Scientist: The target is bacterial 5-hydroxyisourate hydrolase: MSKISTHALDLTRGRPAAGLGVRLLHQGKLLTEITTNADGRSEAPLALDPATGDYQIEFSVGPYYRQLGIDSPFLETVPIAFRVTAGESYHIPLSFTPWAYSTYRGS

The starting nanobody, numbered sequentially, is: QVQLAETGGGLVQPGGARTLSCAASESVSSLNVMGWYRQAPGKPRELVAEILKAGSIIYGDSLKGRFTISRDNAANTVNLQMNNLAPEDTALYYCNALLYSRGKMYDYWGQGTQVTVSS

A model of the two together, with the target as the first chain:
């Protein structure tokens, strides 16, 4: 079974980002909406056997930092657009602060 | 500088209950995160539970709904109620607090309190 997955790391805390809102869209339509667990991951993959096409993961970093009582005046929602080929798995992690983020294709 | 003091550890029989308490030198409502971690011998430290400043609660994945964290602003403590304890819950339990000040996150730890569940 191929999948789309994520892992979120809050670089301000130096810990996984637990309680982070994550949305997966396929061709602009919402497929999945979850909140990350204590390890900064979804309990289940964001998608199983995803069709070939254009996807976007959206990370709600503003609401995340507000739950901590931290202002996030620059980053509110971090969108990551990527292409999927059916039969392949995509791990798309996020490392972030209120001011910067990075991502890459993991395994 | 935030000082944290844990109380409530000790020896417990399987199936028993115990409440841990963490007193803080700062107001618990002003800290960005307060919570509990635990470490068993030979294992990495793991999150048990934490309360975020806005009141949201995050529990560690392995707790099976047996533990409850609460913040008592009047007593200025963060408490961990542990129910249905098993030998695998034997660990040193640490209070942790995070304070975000002037763009930096400061990380504070207590000395830990031992909980031992007899086998």
């Amino acid at each position: 079974m191929s999948k789309i997955s994520t892992h979120a790391l809050d670089l301000t805390r130096g810990r996984p980002a637990a309680g982070l809102g994550v949305r997966l869209l396929h061709q602009g339509k919402l497929l999945t909406e979850i909140t990350t667990n204590a390890d900064g991951r979804s309990e289940a993959p964001l998608a199983l056997d995803p069709a070939t096409g254009d996807y976007q993961i959206e990370f709600s970093v503003g609401p995340y930092y507000r739950q901590l009582g931290i202002d996030s005046p620059f980053l509110e929602t971090v969108p990551i657009a990527f292409r999927v080929t059916a039969g392949e798995s995509y791990h798309i992690p996020l490392s972030f602060t209120p001011w910067a983020y990075s991502t890459y294709r993991g395994s | 500088q935030v000082q944290l003091a844990e109380t409530g550890g000790g020896l417990v029989q399987p199936g028993g209950a115990r409440t841990l308490s963490c007193a803080a030198s700062e107001s618990v409502s002003s800290l960005n995160v307060m919570g509990w971690y635990r470490q068993a011998p030979g294992k990495p430290r793991e999150l048990v539970a934490e309360i975020l400043k806005a009141g949201s609660i995050i529990y560690g994945d392995s707790l099976k709904g047996r533990f409850t964290i609460s913040r008592d602003n009047a007593a200025n403590t963060v408490n961990l109620q542990m129910n249905n304890l098993a030998p695998e819950d034997t660990a040193l339990y640490y209070c942790n607090a995070l304070l975000y000040s002037r763009g930096k996150m400061y990380d504070y730890w207590g000395q830990g309190t031992q909980v031992t569940v007899s086998s």

Colleague: Structures and binding effects here are a model's plausible guesses, not measurements.

Scientist: What about E50->Q, N96->Y, L98->W and D107->Y in the nanobody? E50 pairs with target R13, N96 and D107 bind target R15, and L98 touches both arginines.

Colleague: Predicted affinity falls sharply, and the model cannot place the binder reliably. Removing two acids beside arginines while adding bulk probably hurts.

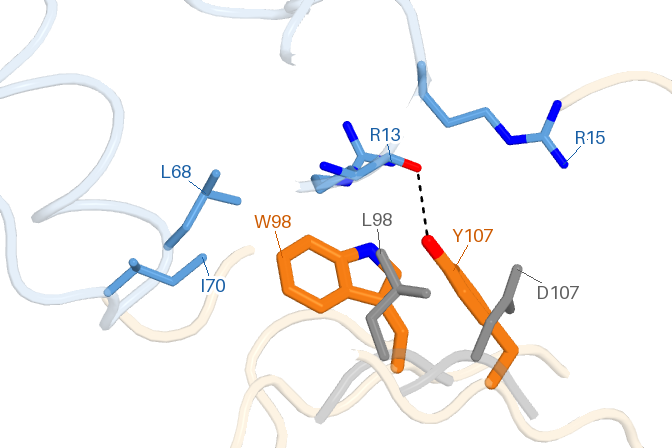
L98->W and D107->Y near R13 and R15, with old side chains gray, new ones orange and target residues blue. In every panel, a dashed line is a polar contact in that particular model; only those that persist from model to model count as bonds in the text.

Scientist: And N96->D, L98->V and Y100->N? The first two contact the arginines, while Y100 lies against target T12 and I70.

Colleague: This candidate is much less likely to bind, by the model. Its position is uncertain, but the smaller side chains may sacrifice packing.

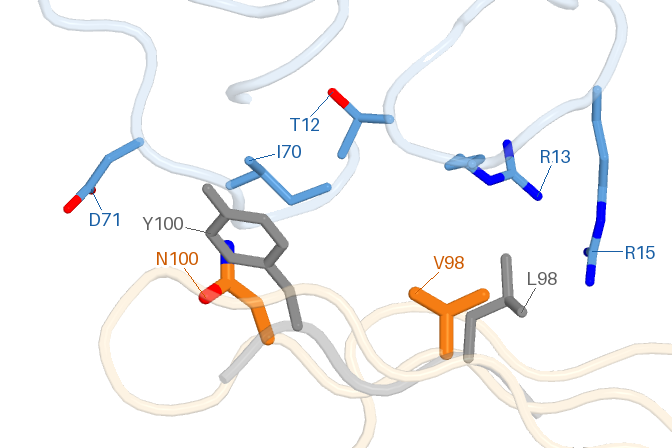
Y100->N and L98->V near target T12, R13, R15 and I70.

Scientist: Take N32->Y, L52->E, A54->M and I58->V. N32 hydrogen-bonds to the target's L68 backbone, L52 touches Q67 and L68, A54 contacts Q67, and I58 covers A18 and A38.

Colleague: It is expected to be a far weaker binder, with no dependable arrangement. An acid against target L68 may be costly.

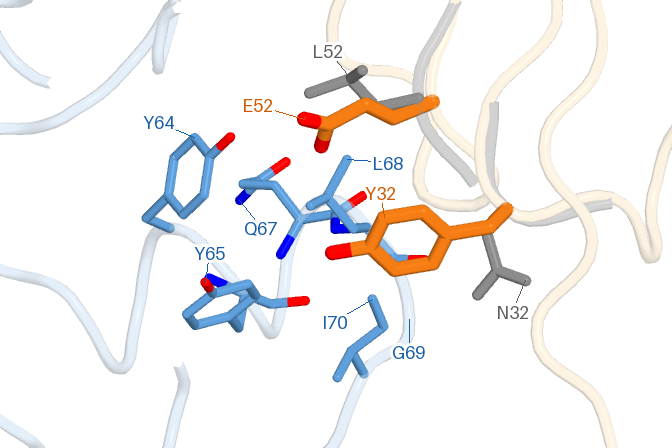
N32->Y and L52->E, overlaid on the earlier pose, near target Q67 and L68.

Scientist: What of N32->H, S56->Y and D107->Q? The originals bond to target L68, Q67 and R15, respectively.

Colleague: These are expected to reduce affinity greatly. The complex is unresolved, perhaps because three polar contacts are disturbed at once.

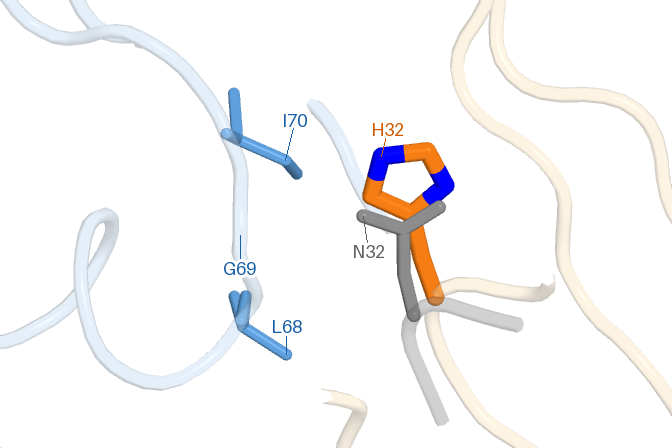
N32->H near target L68, G69 and I70.

Scientist: Consider V33->L, L52->P, L98->T and Y100->K. V33 grazes target R13 and L68, and the others provide packing.

Colleague: Predicted affinity drops steeply, leaving no trustworthy contacts. Proline could distort CDR2, and lysine adds positive charge near the target's arginines.

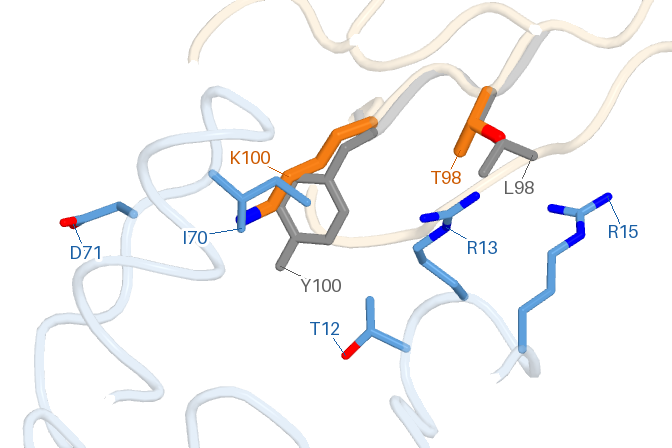
L98->T and Y100->K, overlaid on the earlier pose, near target T12, R13 and R15.

Scientist: And V33->D, K53->L, L98->D and M105->N? V33 and L98 sit by target R13, K53 bonds backbone to backbone with Q67 and touches G69, and M105 covers T12 and R13.

Colleague: By the model, binding is far less likely, and the fit is uncertain. The added acids may not make up for lost nonpolar surface.

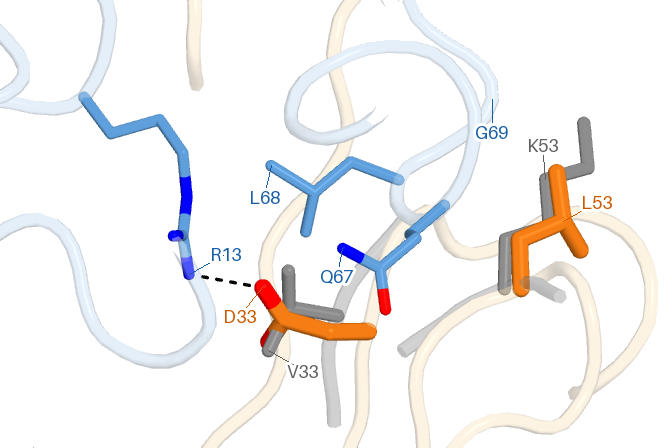
K53->L and V33->D near target R13, Q67, L68 and G69.

Scientist: Suppose we take A54->S, S56->A, Y59->M and Y100->L. A54 and S56 bond to target Q67, Y59 brushes A38, and Y100 spans T12 and I70.

Colleague: That is expected to be a weaker binder. S54 keeps its backbone bond and M59 its light contact, but A56 loses its hydrogen bond and L100 reaches only target I70. Binder N96 and L98 also loosen from R15, and M105 from T12, suggesting that CDR3 shifts.

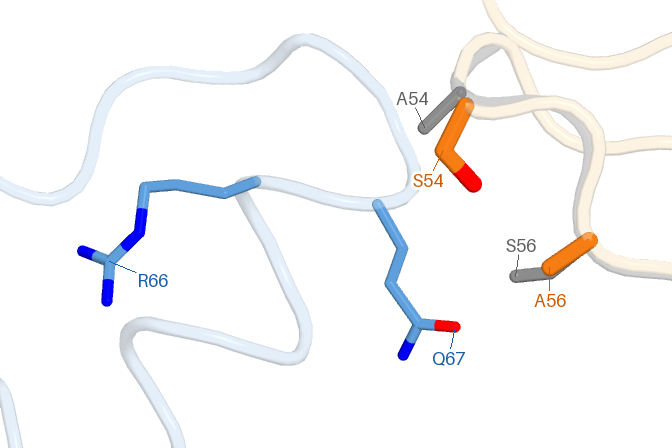
A54->S and S56->A near target R66 and Q67.

Scientist: How about V33->E, N96->Q and L98->A? V33 skims target R13, N96 hydrogen-bonds to R15, and L98 rests against both.

Colleague: Predicted affinity falls. E33 forms salt bridges with both arginines, but Q96 hardly reaches R15 and A98 loses contact. Those losses apparently outweigh the new charge pairs.

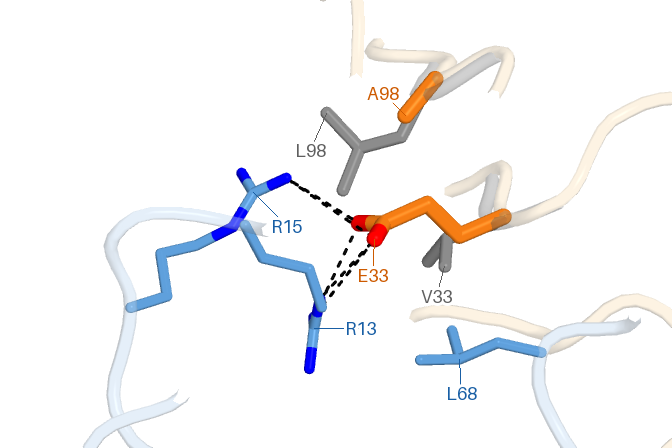
V33->E and L98->A near target R13 and R15.

Scientist: And A54->E with I58->L? A54 contacts target Q67, and I58 touches A18 and A38.

Colleague: The pair is expected to reduce affinity substantially. E54 keeps the Q67 contacts, L58 loses A38, and binder D61 gains a hydrogen bond to target N37. Such modest changes do not explain the size of the drop.

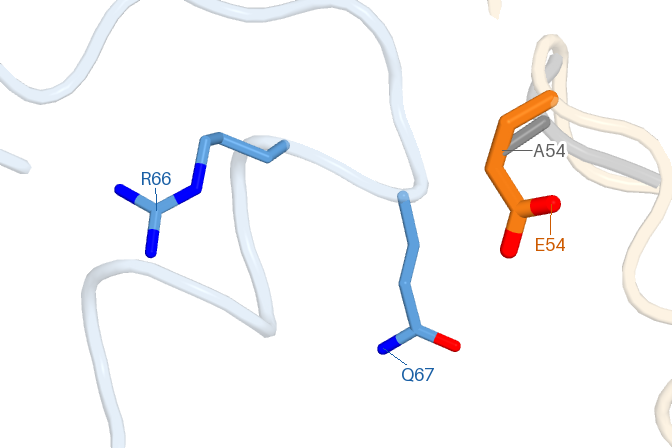
A54->E near target R66 and Q67.

Scientist: What about V33->I, E50->Q, L52->F and L98->I? V33, E50 and L98 meet target R13, and L52 sits against Q67 and L68.

Colleague: This is much less likely to bind, by the model, which settles on no arrangement. Losing the E50 salt bridge may contribute.

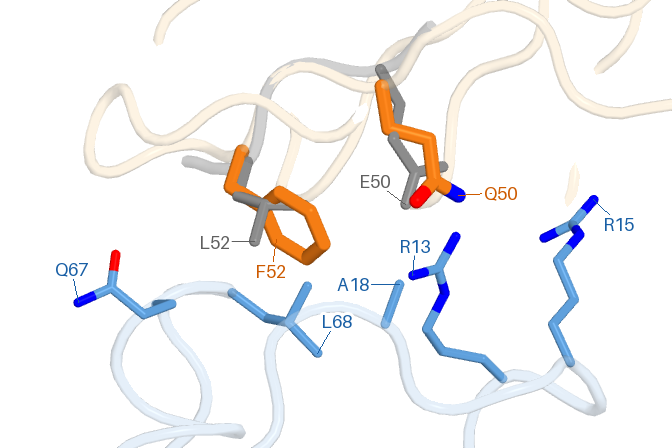
L52->F and E50->Q, overlaid on the earlier pose, near target R13, Q67 and L68.

Scientist: Take E50->D, L52->F, I58->E and Y100->F. The originals contact target R13, L68, A38 and I70, respectively.

Colleague: Predicted affinity plunges, and the placement is unreliable. Aspartate may be too short for R13, and glutamate may suit the target's alanines poorly.

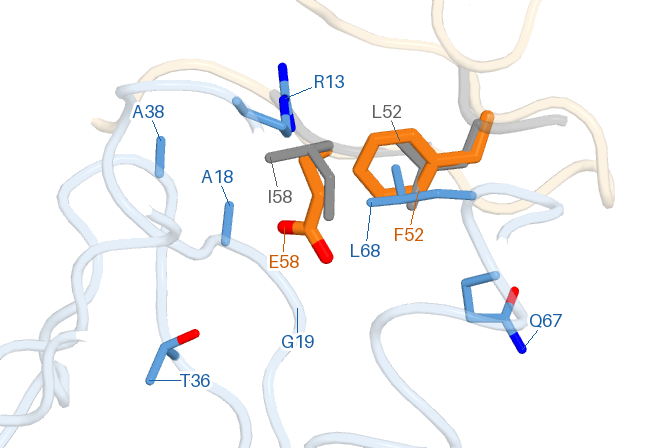
I58->E and L52->F, overlaid on the earlier pose, near target A18, A38 and L68.

Scientist: And L52->Y, A54->N and S56->K? All three touch target Q67, S56 through a hydrogen bond.

Colleague: This is expected to be a stronger binder and replaces the starting design as the current lead. Y52 keeps the packing and adds hydrogen bonds to target R13 and the A18 backbone, which plausibly helps. N54 retains its backbone bond, K56 makes only light contacts, and binder K53 now touches target L68.

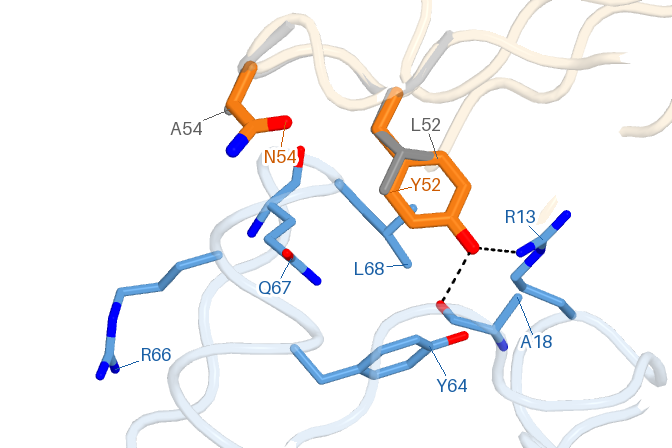
L52->Y and A54->N near target R13, A18, Q67 and L68.

Scientist: From there, Y52->W, I58->L and N96->E? Y52 bonds to target R13 and A18, I58 covers A18 and A38, and N96 now only grazes R15.

Colleague: These are expected to reduce affinity sharply. E96 pairs with R15, but W52 loses both hydrogen bonds and L58 scarcely reaches A18. Binder K53 and N54 lose contacts too, so the larger ring may displace CDR2.

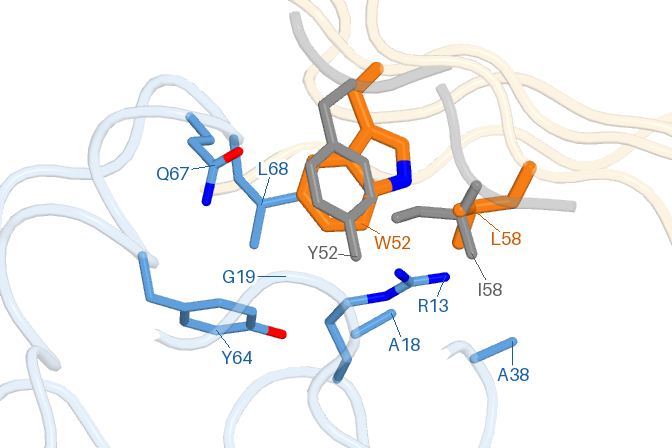
Y52->W and I58->L near target R13, A18 and A38.

Scientist: What about N96->M and L98->E? N96 brushes target R15, and L98 lies against R13 and R15.

Colleague: Predicted affinity rises, making this the current lead. E98 forms salt bridges with both arginines while still packing against R13. That probably outweighs binder Y52 losing its R13 bond, since M96 makes only faint contacts.

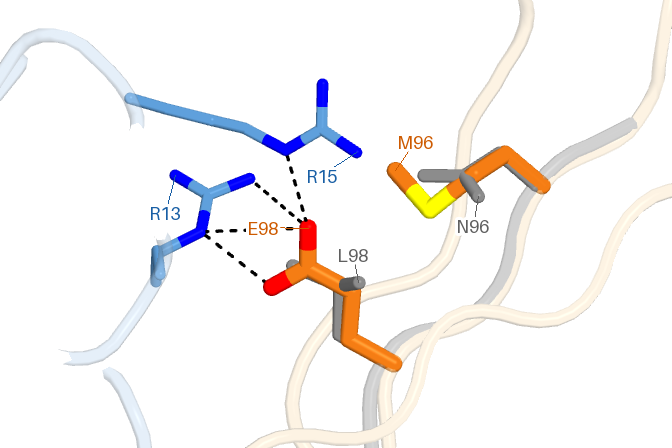
L98->E and N96->M near target R13 and R15.

Scientist: And N32->S, Y52->L and N54->S? They bond to the target backbone at L68, A18 and Q67, respectively.

Colleague: Binding is less likely, by the model. S32 and S54 preserve their bonds, but L52 has no hydroxyl for A18, and binder K53 slips off target G69. The missing hydroxyl is a plausible cause.

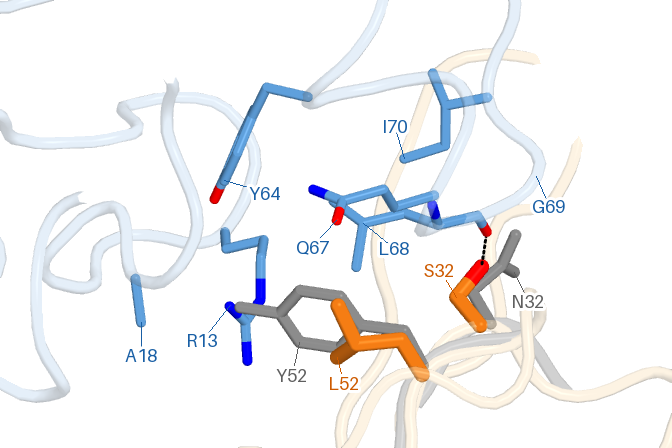
Y52->L and N32->S near target A18, Q67 and L68.

Scientist: Consider L31->M, N54->L, M96->N and S101->L. N54 contacts target Q67, M96 skims the arginines, and the other two make no lasting contact.

Colleague: They are expected to enhance affinity, and this becomes the current lead. N96 bonds to target R15 again, L54 keeps the Q67 contacts, and M31 and L101 stay clear of the target. Binder Y52 regains R13, and K56 bonds to G19 and Q67, although K53 leaves L68. The extra hydrogen bonds may explain the gain, but no single mutation can be credited.

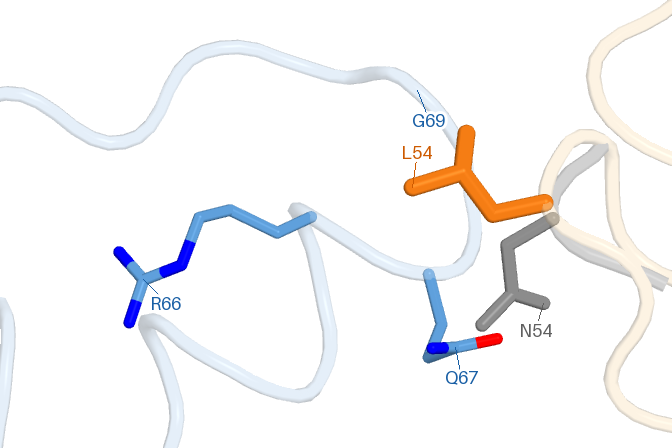
N54->L near target R66, Q67 and G69.

Scientist: What of N32->K, Y52->V, E98->K and M105->T? N32 bonds to target L68, and the others all contact R13.

Colleague: A far weaker binder is expected, with no credible placement. K98 probably repels the arginines, and V52 cannot make tyrosine's hydrogen bonds.

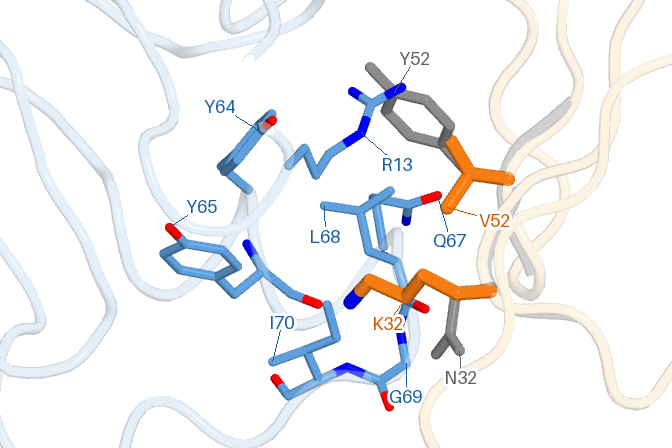
Y52->V and N32->K, overlaid on the earlier pose, near target R13, Q67 and L68.

Scientist: Which design comes out best?

Colleague: The current lead, carrying L31->M, L52->Y, A54->L, S56->K, L98->E and S101->L. It is expected to be a much stronger binder than the start, with a confidently modelled interface: QVQLAETGGGLVQPGGARTLSCAASESVSSMNVMGWYRQAPGKPRELVAEIYKLGKIIYGDSLKGRFTISRDNAANTVNLQMNNLAPEDTALYYCNAELYLRGKMYDYWGQGTQVTVSS

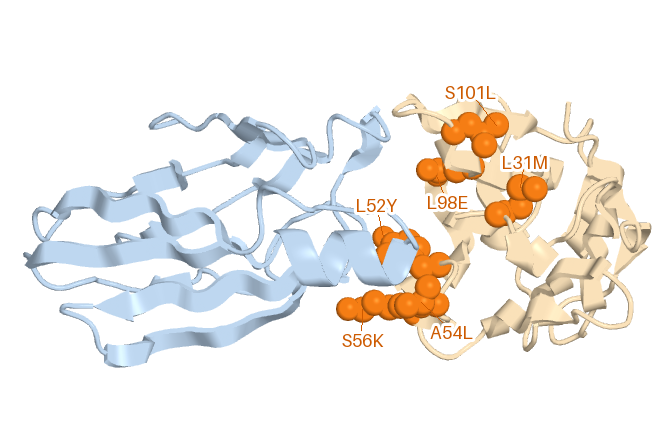
The final complex, with the target pale blue, the binder pale orange and changed side chains as orange spheres.

Scientist: What does this target want from a binder?

Colleague: The predictions favor meeting target R13 and R15 with acids at binder positions 50, 98 and 107, supported by hydrogen bonds from Y37 and N96. At 52 they favor tyrosine, whose ring packs against target Q67 and L68 while its hydroxyl reaches R13 and A18. Binder N32 bonds to the L68 backbone, and positions 53, 54 and 56 hold Q67 through their own backbones, with several side chains fitting at 54. Binder I58, Y100 and M105 supply nonpolar packing.

The predictions argue against removing those acids, putting lysine near the arginines, replacing Y52 or I58, or trading packing for an extra salt bridge. Since every candidate combines mutations, advice on any single position remains an inference.